Refining a minibinder against a GerMN domain-containing protein

The target is a GerMN domain-containing protein from an Actinomycetes bacterium.

Target sequence: MLVLSGCSFAANITTMKPYAPSDGVRAEVGGVHAQNLLIVIPEEGDEAALIGSLTNETDAPVGVELTQVEGGASASVRVDANSTVRLGTDHERTLAVAVDSVRAGGLAEVRVAVTGADAVTVIVPVVDGTLPEYRDLF

The starting design is a helical minibinder of 72 residues: SEEDRRRIEELIEEVRELLRYLGGKSPRDRRTLEGQLEFLQELLQNPSKRNEQRIEIMERNIRRQRRRILAQ

Backbone model:
Amino acid sequence: MLVLSGCSFAANITTMKPYAPSDGVRAEVGGVHAQNLLIVIPEEGDEAALIGSLTNETDAPVGVELTQVEGGASASVRVDANSTVRLGTDHERTLAVAVDSVRAGGLAEVRVAVTGADAVTVIVPVVDGTLPEYRDLF
Amino acid sequence: SEEDRRRIEELIEEVRELLRYLGGKSPRDRRTLEGQLEFLQELLQNPSKRNEQRIEIMERNIRRQRRRILAQ
Repeated sequence: MLVLSGCSFAANITTMKPYAPSDGVRAEVGGVHAQNLLIVIPEEGDEAALIGSLTNETDAPVGVELTQVEGGASASVRVDANSTVRLGTDHERTLAVAVDSVRAGGLAEVRVAVTGADAVTVIVPVVDGTLPEYRDLF
Repeated sequence: SEEDRRRIEELIEEVRELLRYLGGKSPRDRRTLEGQLEFLQELLQNPSKRNEQRIEIMERNIRRQRRRILAQ
């Protein structure tokens, strides 16, 4: 298990399902690296969640605003200096979008804006969280 | 472009072939394939939504979906 990206690997070594590597997408903005971004539709409920990680490679904390371009949903996430946040895990806030605003198997646009820096728009896959390879992401 | 249109049409046919292969099996895989099909049809009908990044991501996703389905 080679750790070049955060694809589930394992800081850890955990019990890993066959998780297709790099199903998500990457982006960089303002010294922040977003890795393995994807939107996961849950088995039940009205909201799908953006999953992935944000790594702040700068020496100051930053705010990151995540916006669903066509749906208007947004969330703000703070990433401490030289730190990584895993979106949607360990009580970390993430972008939540209405399930009916996305389609499993399709794509969505997410704007990633770092306070004091530029923003980029990232095209992110939307996946069905009930598929075996994604069930353990929550 | 005309090349982009052809790529999208080829992906649509691949998804349709996978849907026929599944038949009534794996409702979750069927849900994803139907969503892929609908998204590709939207790209075909709306040229302004086509770009290389979207087409490449769809190609990657469908290839991965095919591998998952054929490995069952």

The site spans target strands carrying V25, G105, L107, E109, I123, P125 and D128, loops carrying S22, D23, R103 and L131, and a helix carrying E133. Target residues named here are numbered 22 to 25 or above 100; all others are the binder's. Structures and binding changes alike come from a computational model, not from measurement. Each candidate is compared with the working design, the best so far, which stays in place unless a replacement is stated.

1. The first candidate is D4N/R28H/I57V. D4 lies off the interface, R28 touches target T130, and I57, on helix 3, packs against V25, L107 and I123. Predicted binding goes down. H28 hydrogen-bonds to T130, but V57 trades V25 and I123 for P125, so valine may be too small for this hydrophobic patch.

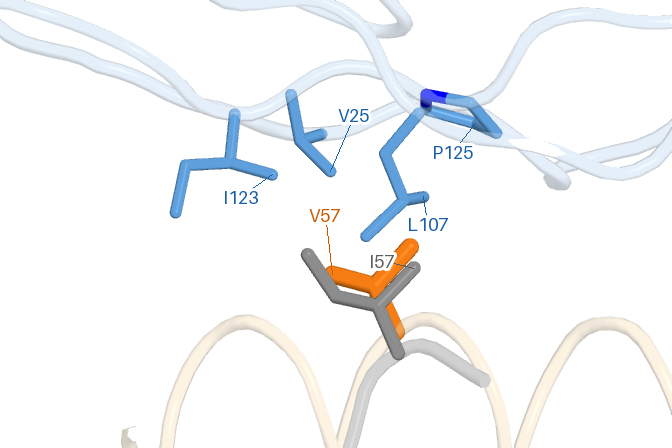
I57V beside target V25, L107, I123 and P125, with the old side chain gray, the new one orange and the target blue. Each close-up shows one of several predicted models, with close polar atoms joined by dashes; a bond that most other predictions lack is treated as absent in the text.

2. In Q41L/R54F/R60Q, Q41 has no steady contact, R54 lies on L107 and I123 and pairs with E109, and R60 hydrogen-bonds to the D23 backbone. So changed, the binder is expected to bind much less strongly. F54 still packs, but both polar links vanish. Their combined loss, or the rigid ring, may be responsible.

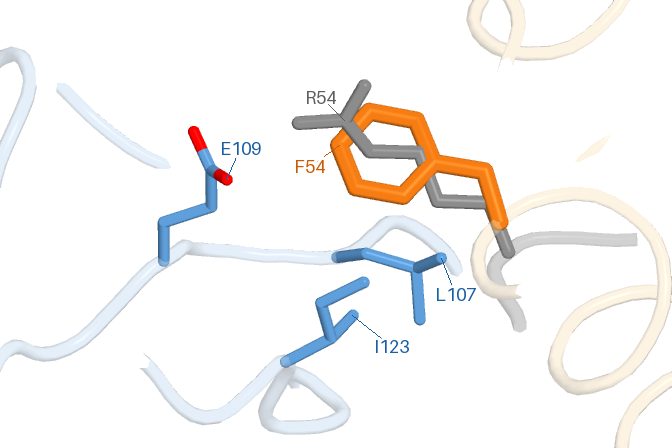
R54F with target L107, E109 and I123.

3. S26M/R28Q/N61Q changes a non-contacting loop serine, the arginine on T130, and an asparagine grazing L107 and P125. Taken together, these appear to favor binding in the model. Q28 makes only light contact, while Q61 packs on P125 and replaces R60 in bonding to the D23 backbone. Glutamine's extra reach plausibly helps. This becomes the working design.

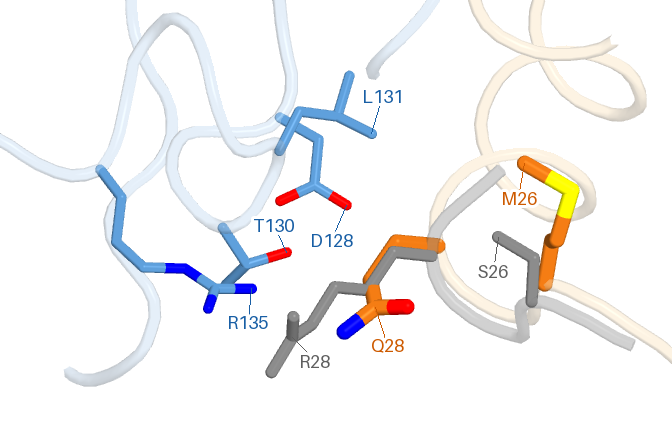
R28Q and S26M near target D128, T130 and L131.

4. D29Y/T32M/S48D alters two helix 2 residues that only brush the target around L131, plus a loop serine without contacts. Predicted affinity is higher. Y29 packs on L131 and E133 and hydrogen-bonds to E133, while M32 spreads across A104, G105, V127, D128 and L131. The larger side chains probably bury underused surface. All three changes join the working design.

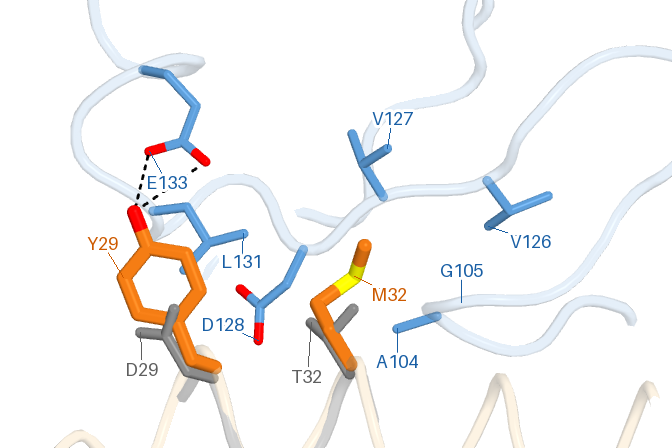
T32M and D29Y against target A104, G105, V127, L131 and E133.

5. In Q28I/I57F/R68K, Q28 now rests on T130 and L131, I57 occupies its patch, and R68 bridges D23 and E133. Introducing these changes greatly decreases predicted affinity. F57 loses V25, K68 keeps only E133, and Q61 loses its backbone bond. The ring may fit poorly and displace helix 3.

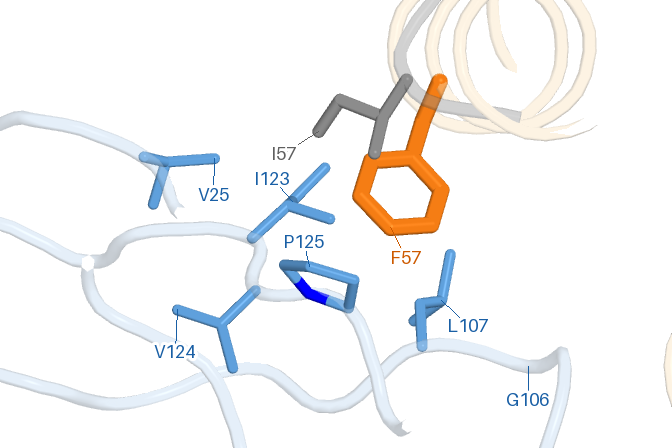
I57F with target V25, L107, I123 and P125.

6. I12K/Y29T/Q61M replaces non-contacting I12, the tyrosine on L131 and E133, and the glutamine bonded to D23. The variant loses affinity in the model. T29 hardly reaches L131, M61 packs on G105 and P125 without the hydrogen bond, and R68 releases D23. Losing the tyrosine's broad contact is a likely cost.

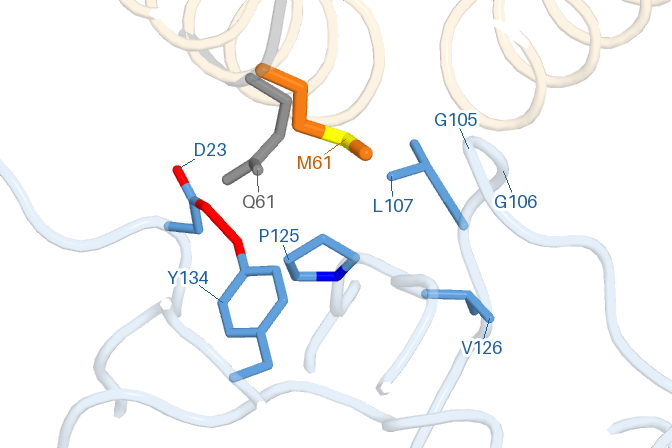
Q61M among target D23, G105 and P125.

7. F39M/R54M/Q61M puts methionine in place of the ring on G106 and L107, the partner of E109, and the glutamine at D23. Predicted binding stays put. All three methionines pack against the target, suggesting that flexible hydrophobic contact can offset the lost polar links.

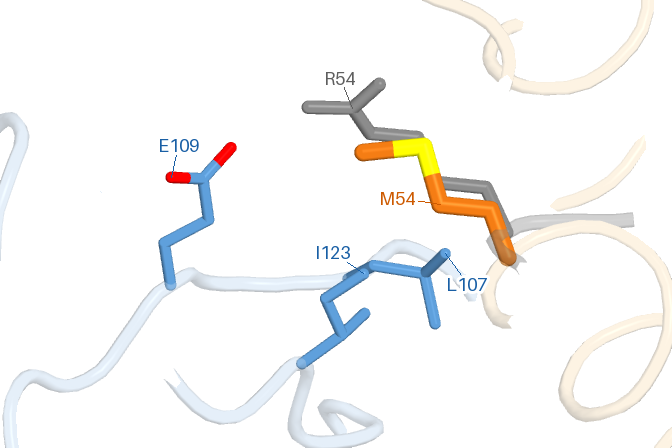
R54M with target L107, E109 and I123.

8. Q28Y/Y29L/R31I changes the residues over T130, L131 and E133, along with the arginine paired with D128. This binder is expected to bind less strongly. Y28 adds P132, but L29 only skims L131 and I31 cannot form a salt bridge. The losses at 29 and 31 probably dominate.

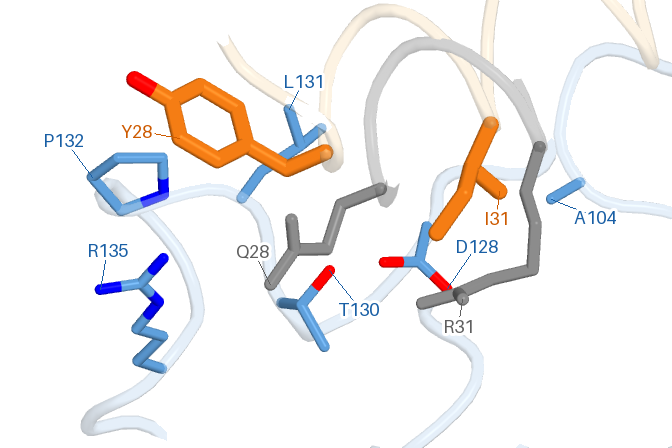
Q28Y and R31I near target D128, T130, L131 and P132.

9. R31W/R54I/Q61F swaps the polar partners of D128, E109 and D23 for hydrophobic residues. As a set, these appear to disfavor binding in the model. W31 and F61 find new packing, while I54 keeps only I123. The added bulk seemingly fails to repay the lost salt bridges and hydrogen bond.

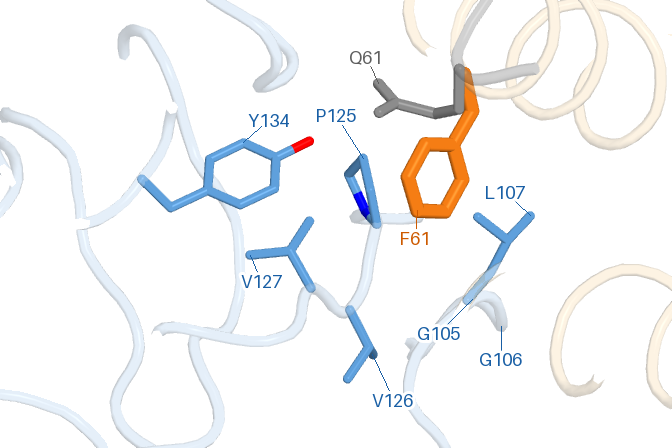
Q61F against target G105, P125 and V127.

10. F39K/E42D/R54L changes the ring on G106 and L107 and the partners of R103 and E109. Predicted affinity is similar. Yet K39 only grazes L107, D42 loses R103, and L54 keeps only L107. The contacts do not explain this tolerance.

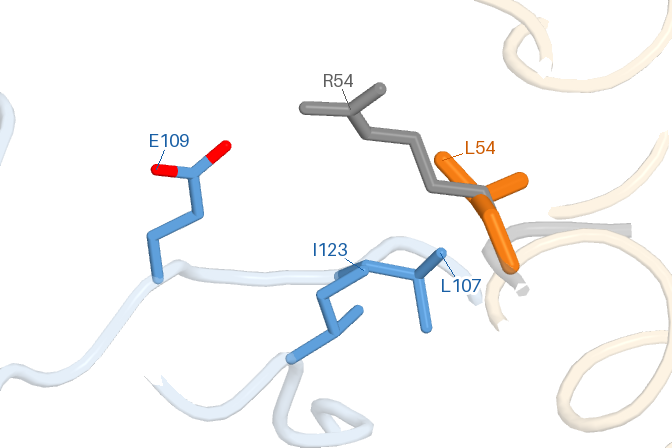
R54L with target L107, E109 and I123.

11. In Q28A/G35P/I57N, Q28 covers T130 and L131, G35 lightly touches R103 through G105, and I57 sits on the hydrophobic patch. Introducing them decreases predicted affinity. N57 bonds to the I123 backbone but loses V25, and Y29, F39 and E42 shed contacts. A polar residue may suit the patch poorly, and proline may distort helix 2.

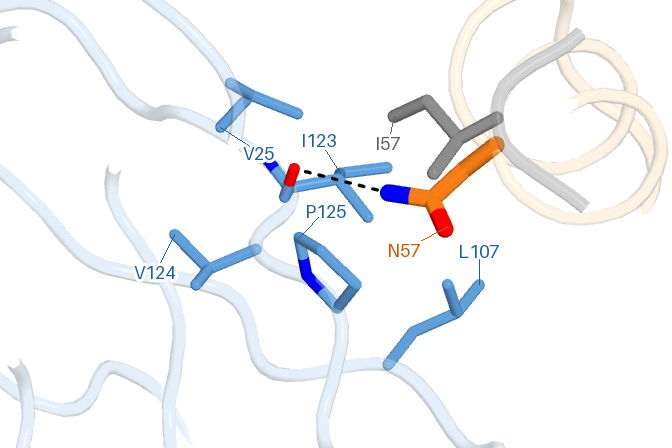
I57N with target V25, L107 and I123.

12. Y29D/Q36K/Q53I changes residues lying on L131 and E133, on G105, and on I123, respectively. The variant loses much of its predicted affinity. K36 and I53 retain their contacts, but D29 scarcely meets L131 and R68 loses D23. Aspartate gives up the ring's packing and may repel E133.

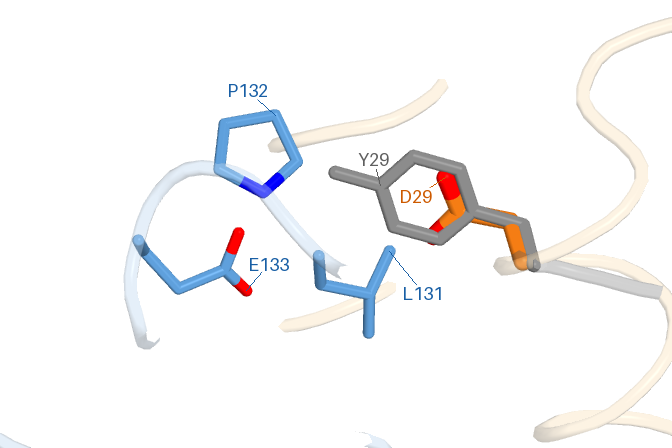
Y29D beside target L131, P132 and E133.

13. M58Y/Q61I/R68K replaces the methionine on L107, the glutamine on D23 and P125, and the arginine bridging D23 and E133. Predicted binding holds level. K68 and E42 lose their salt bridges, but Y58 bonds to the G105 backbone and R60 to those of S22 and D23, which may compensate.

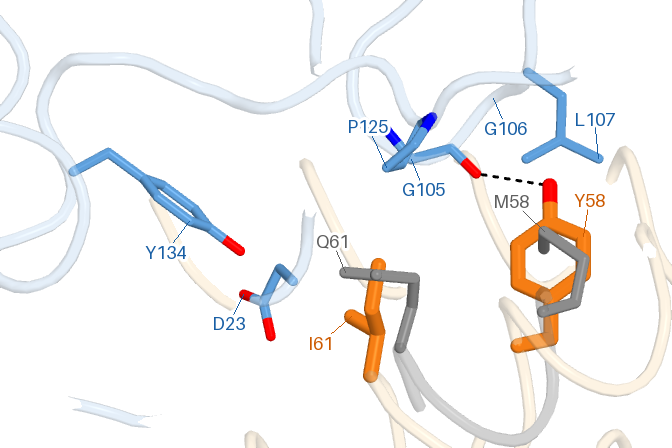
Q61I and M58Y near target D23, G105, L107 and P125.

14. F39H/R64Q/R68L changes the ring on G106 and L107, and both arginines paired with D23, which also reach S22 and E133. This binder is expected to bind less strongly. H39 packs as before and Q64 hydrogen-bonds to D23, but the salt bridges disappear and Q61 disengages. This acidic region probably prefers positive charge.

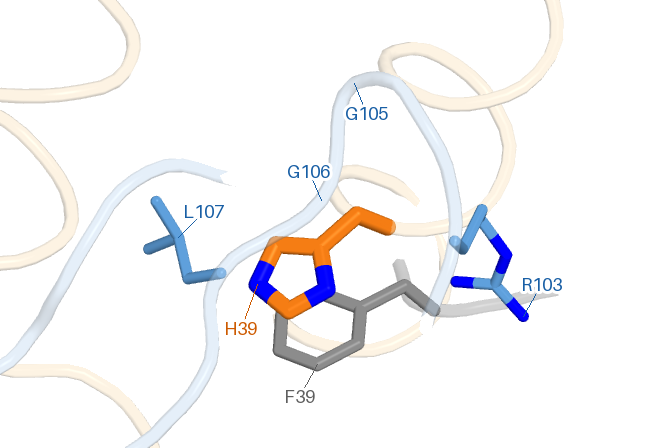
F39H with target G106 and L107.

15. Q36D/E42V/M58R changes residues contacting G105, R103 and L107, respectively. Together they appear to disfavor binding strongly in the model. The binder adopts a different pose, with D36 and V42 out of contact and R58 bonded to the D23 and G24 backbone. A charge beside hydrophobic L107 may drive the shift.

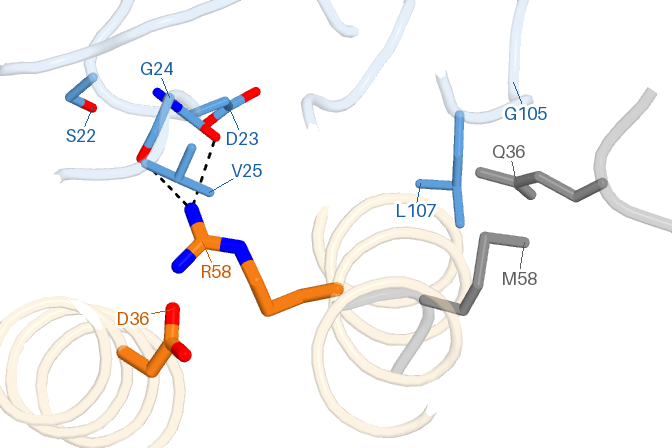
M58R and Q36D with target D23, G24, G105 and L107.

16. F39A/R54K/Q61M revisits the ring on G106 and L107 and the partners of E109 and D23. Predicted affinity is about the same. K54 preserves arginine's contacts, M61 packs on G105 and P125, and A39 makes little contact, suggesting that the ring is dispensable.

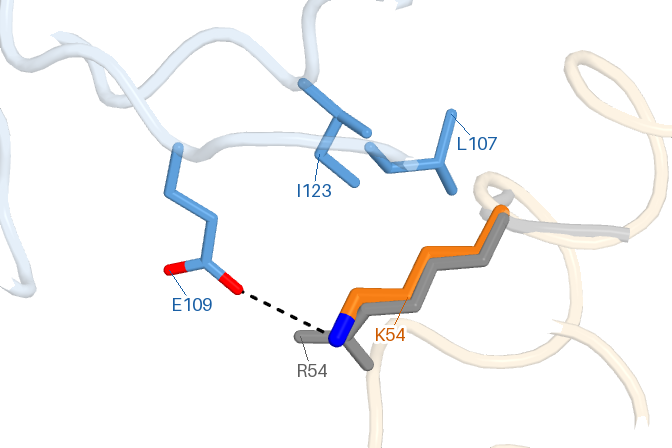
R54K with target L107, E109 and I123.

17. Q28Y/F39M/E42D changes the residues on T130 and L131, on G106 and L107, and on R103. Introducing them leaves predicted affinity essentially unchanged. Y28 adds P132, M39 packs like phenylalanine, and D42 loses its salt bridge. This supports the idea that candidate 8 suffers from its changes at 29 and 31.

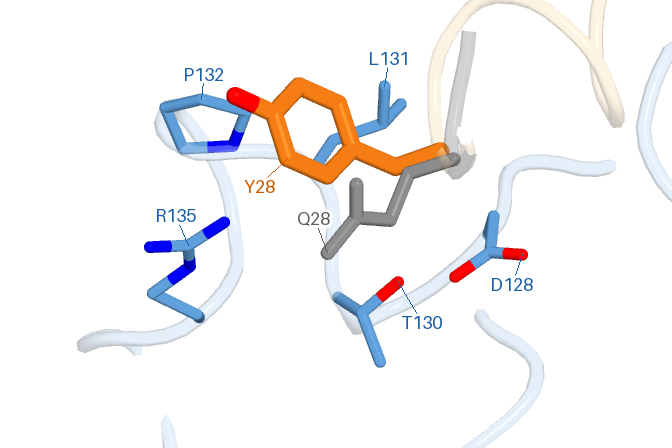
Q28Y beside target T130, L131 and P132.

18. R31K/I57Y/R68V changes the partner of D128, the isoleucine on the hydrophobic patch, and the bridge to D23 and E133. The variant loses affinity sharply in the model. K31 keeps its salt bridge, but Y57 retains only L107, V68 nearly loses contact, and Q61 and R64 lose backbone bonds. An oversized ring and lost charge plausibly loosen helix 3.

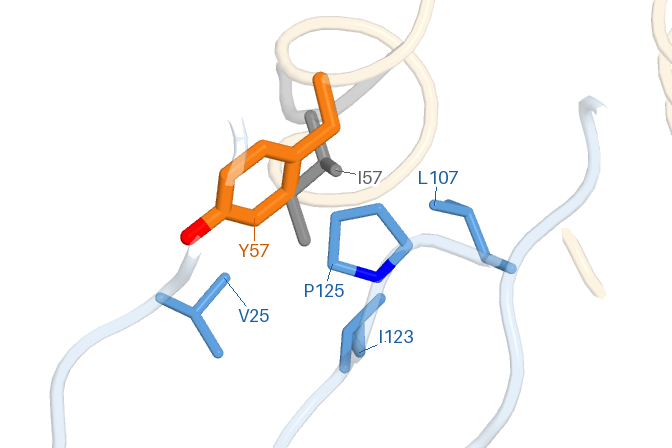
I57Y with target V25, L107, I123 and P125.

The best design overall is candidate 4, carrying S26M/R28Q/D29Y/T32M/S48D/N61Q. It is predicted to bind far better than the start, with a confidently modelled interface.

Final sequence: SEEDRRRIEELIEEVRELLRYLGGKMPQYRRMLEGQLEFLQELLQNPDKRNEQRIEIMERQIRRQRRRILAQ

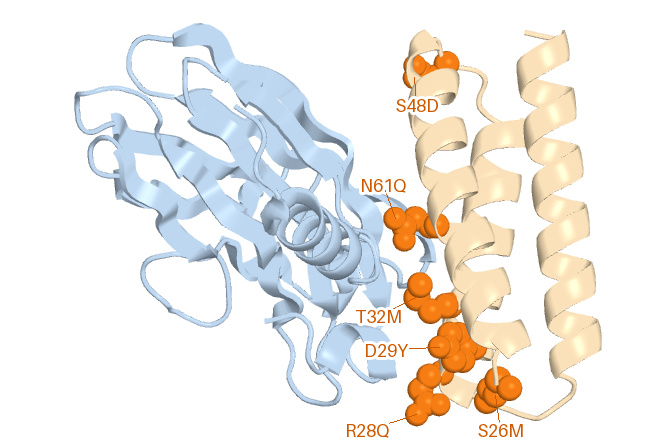
The final complex, with the target pale blue, the binder pale orange and side chains that differ from the start as orange spheres.

Because changes always come in groups, lessons about single positions remain inferences. The predictions favor a medium-sized, branched hydrophobic residue at binder position 57, against target V25, L107 and I123. On helix 2 they favor tyrosine at 29 over L131 and E133, methionine at 32 across the neighboring surface, and a positive charge at 31 facing D128. Arginines at 64 and 68 suit acidic D23 and E133, although lysine at 68 can be accommodated. Position 61 suits glutamine or a nonaromatic hydrophobic residue that reaches P125. Positions 28, 39, 42 and 54 are more forgiving.

The predictions argue against smaller, polar or aromatic residues at 57, removing the ring at 29, and stripping the positive charges from 64 and 68 together. More tentatively, they disfavor a ring at 54, proline within helix 2 and a charge at 58 beside target L107.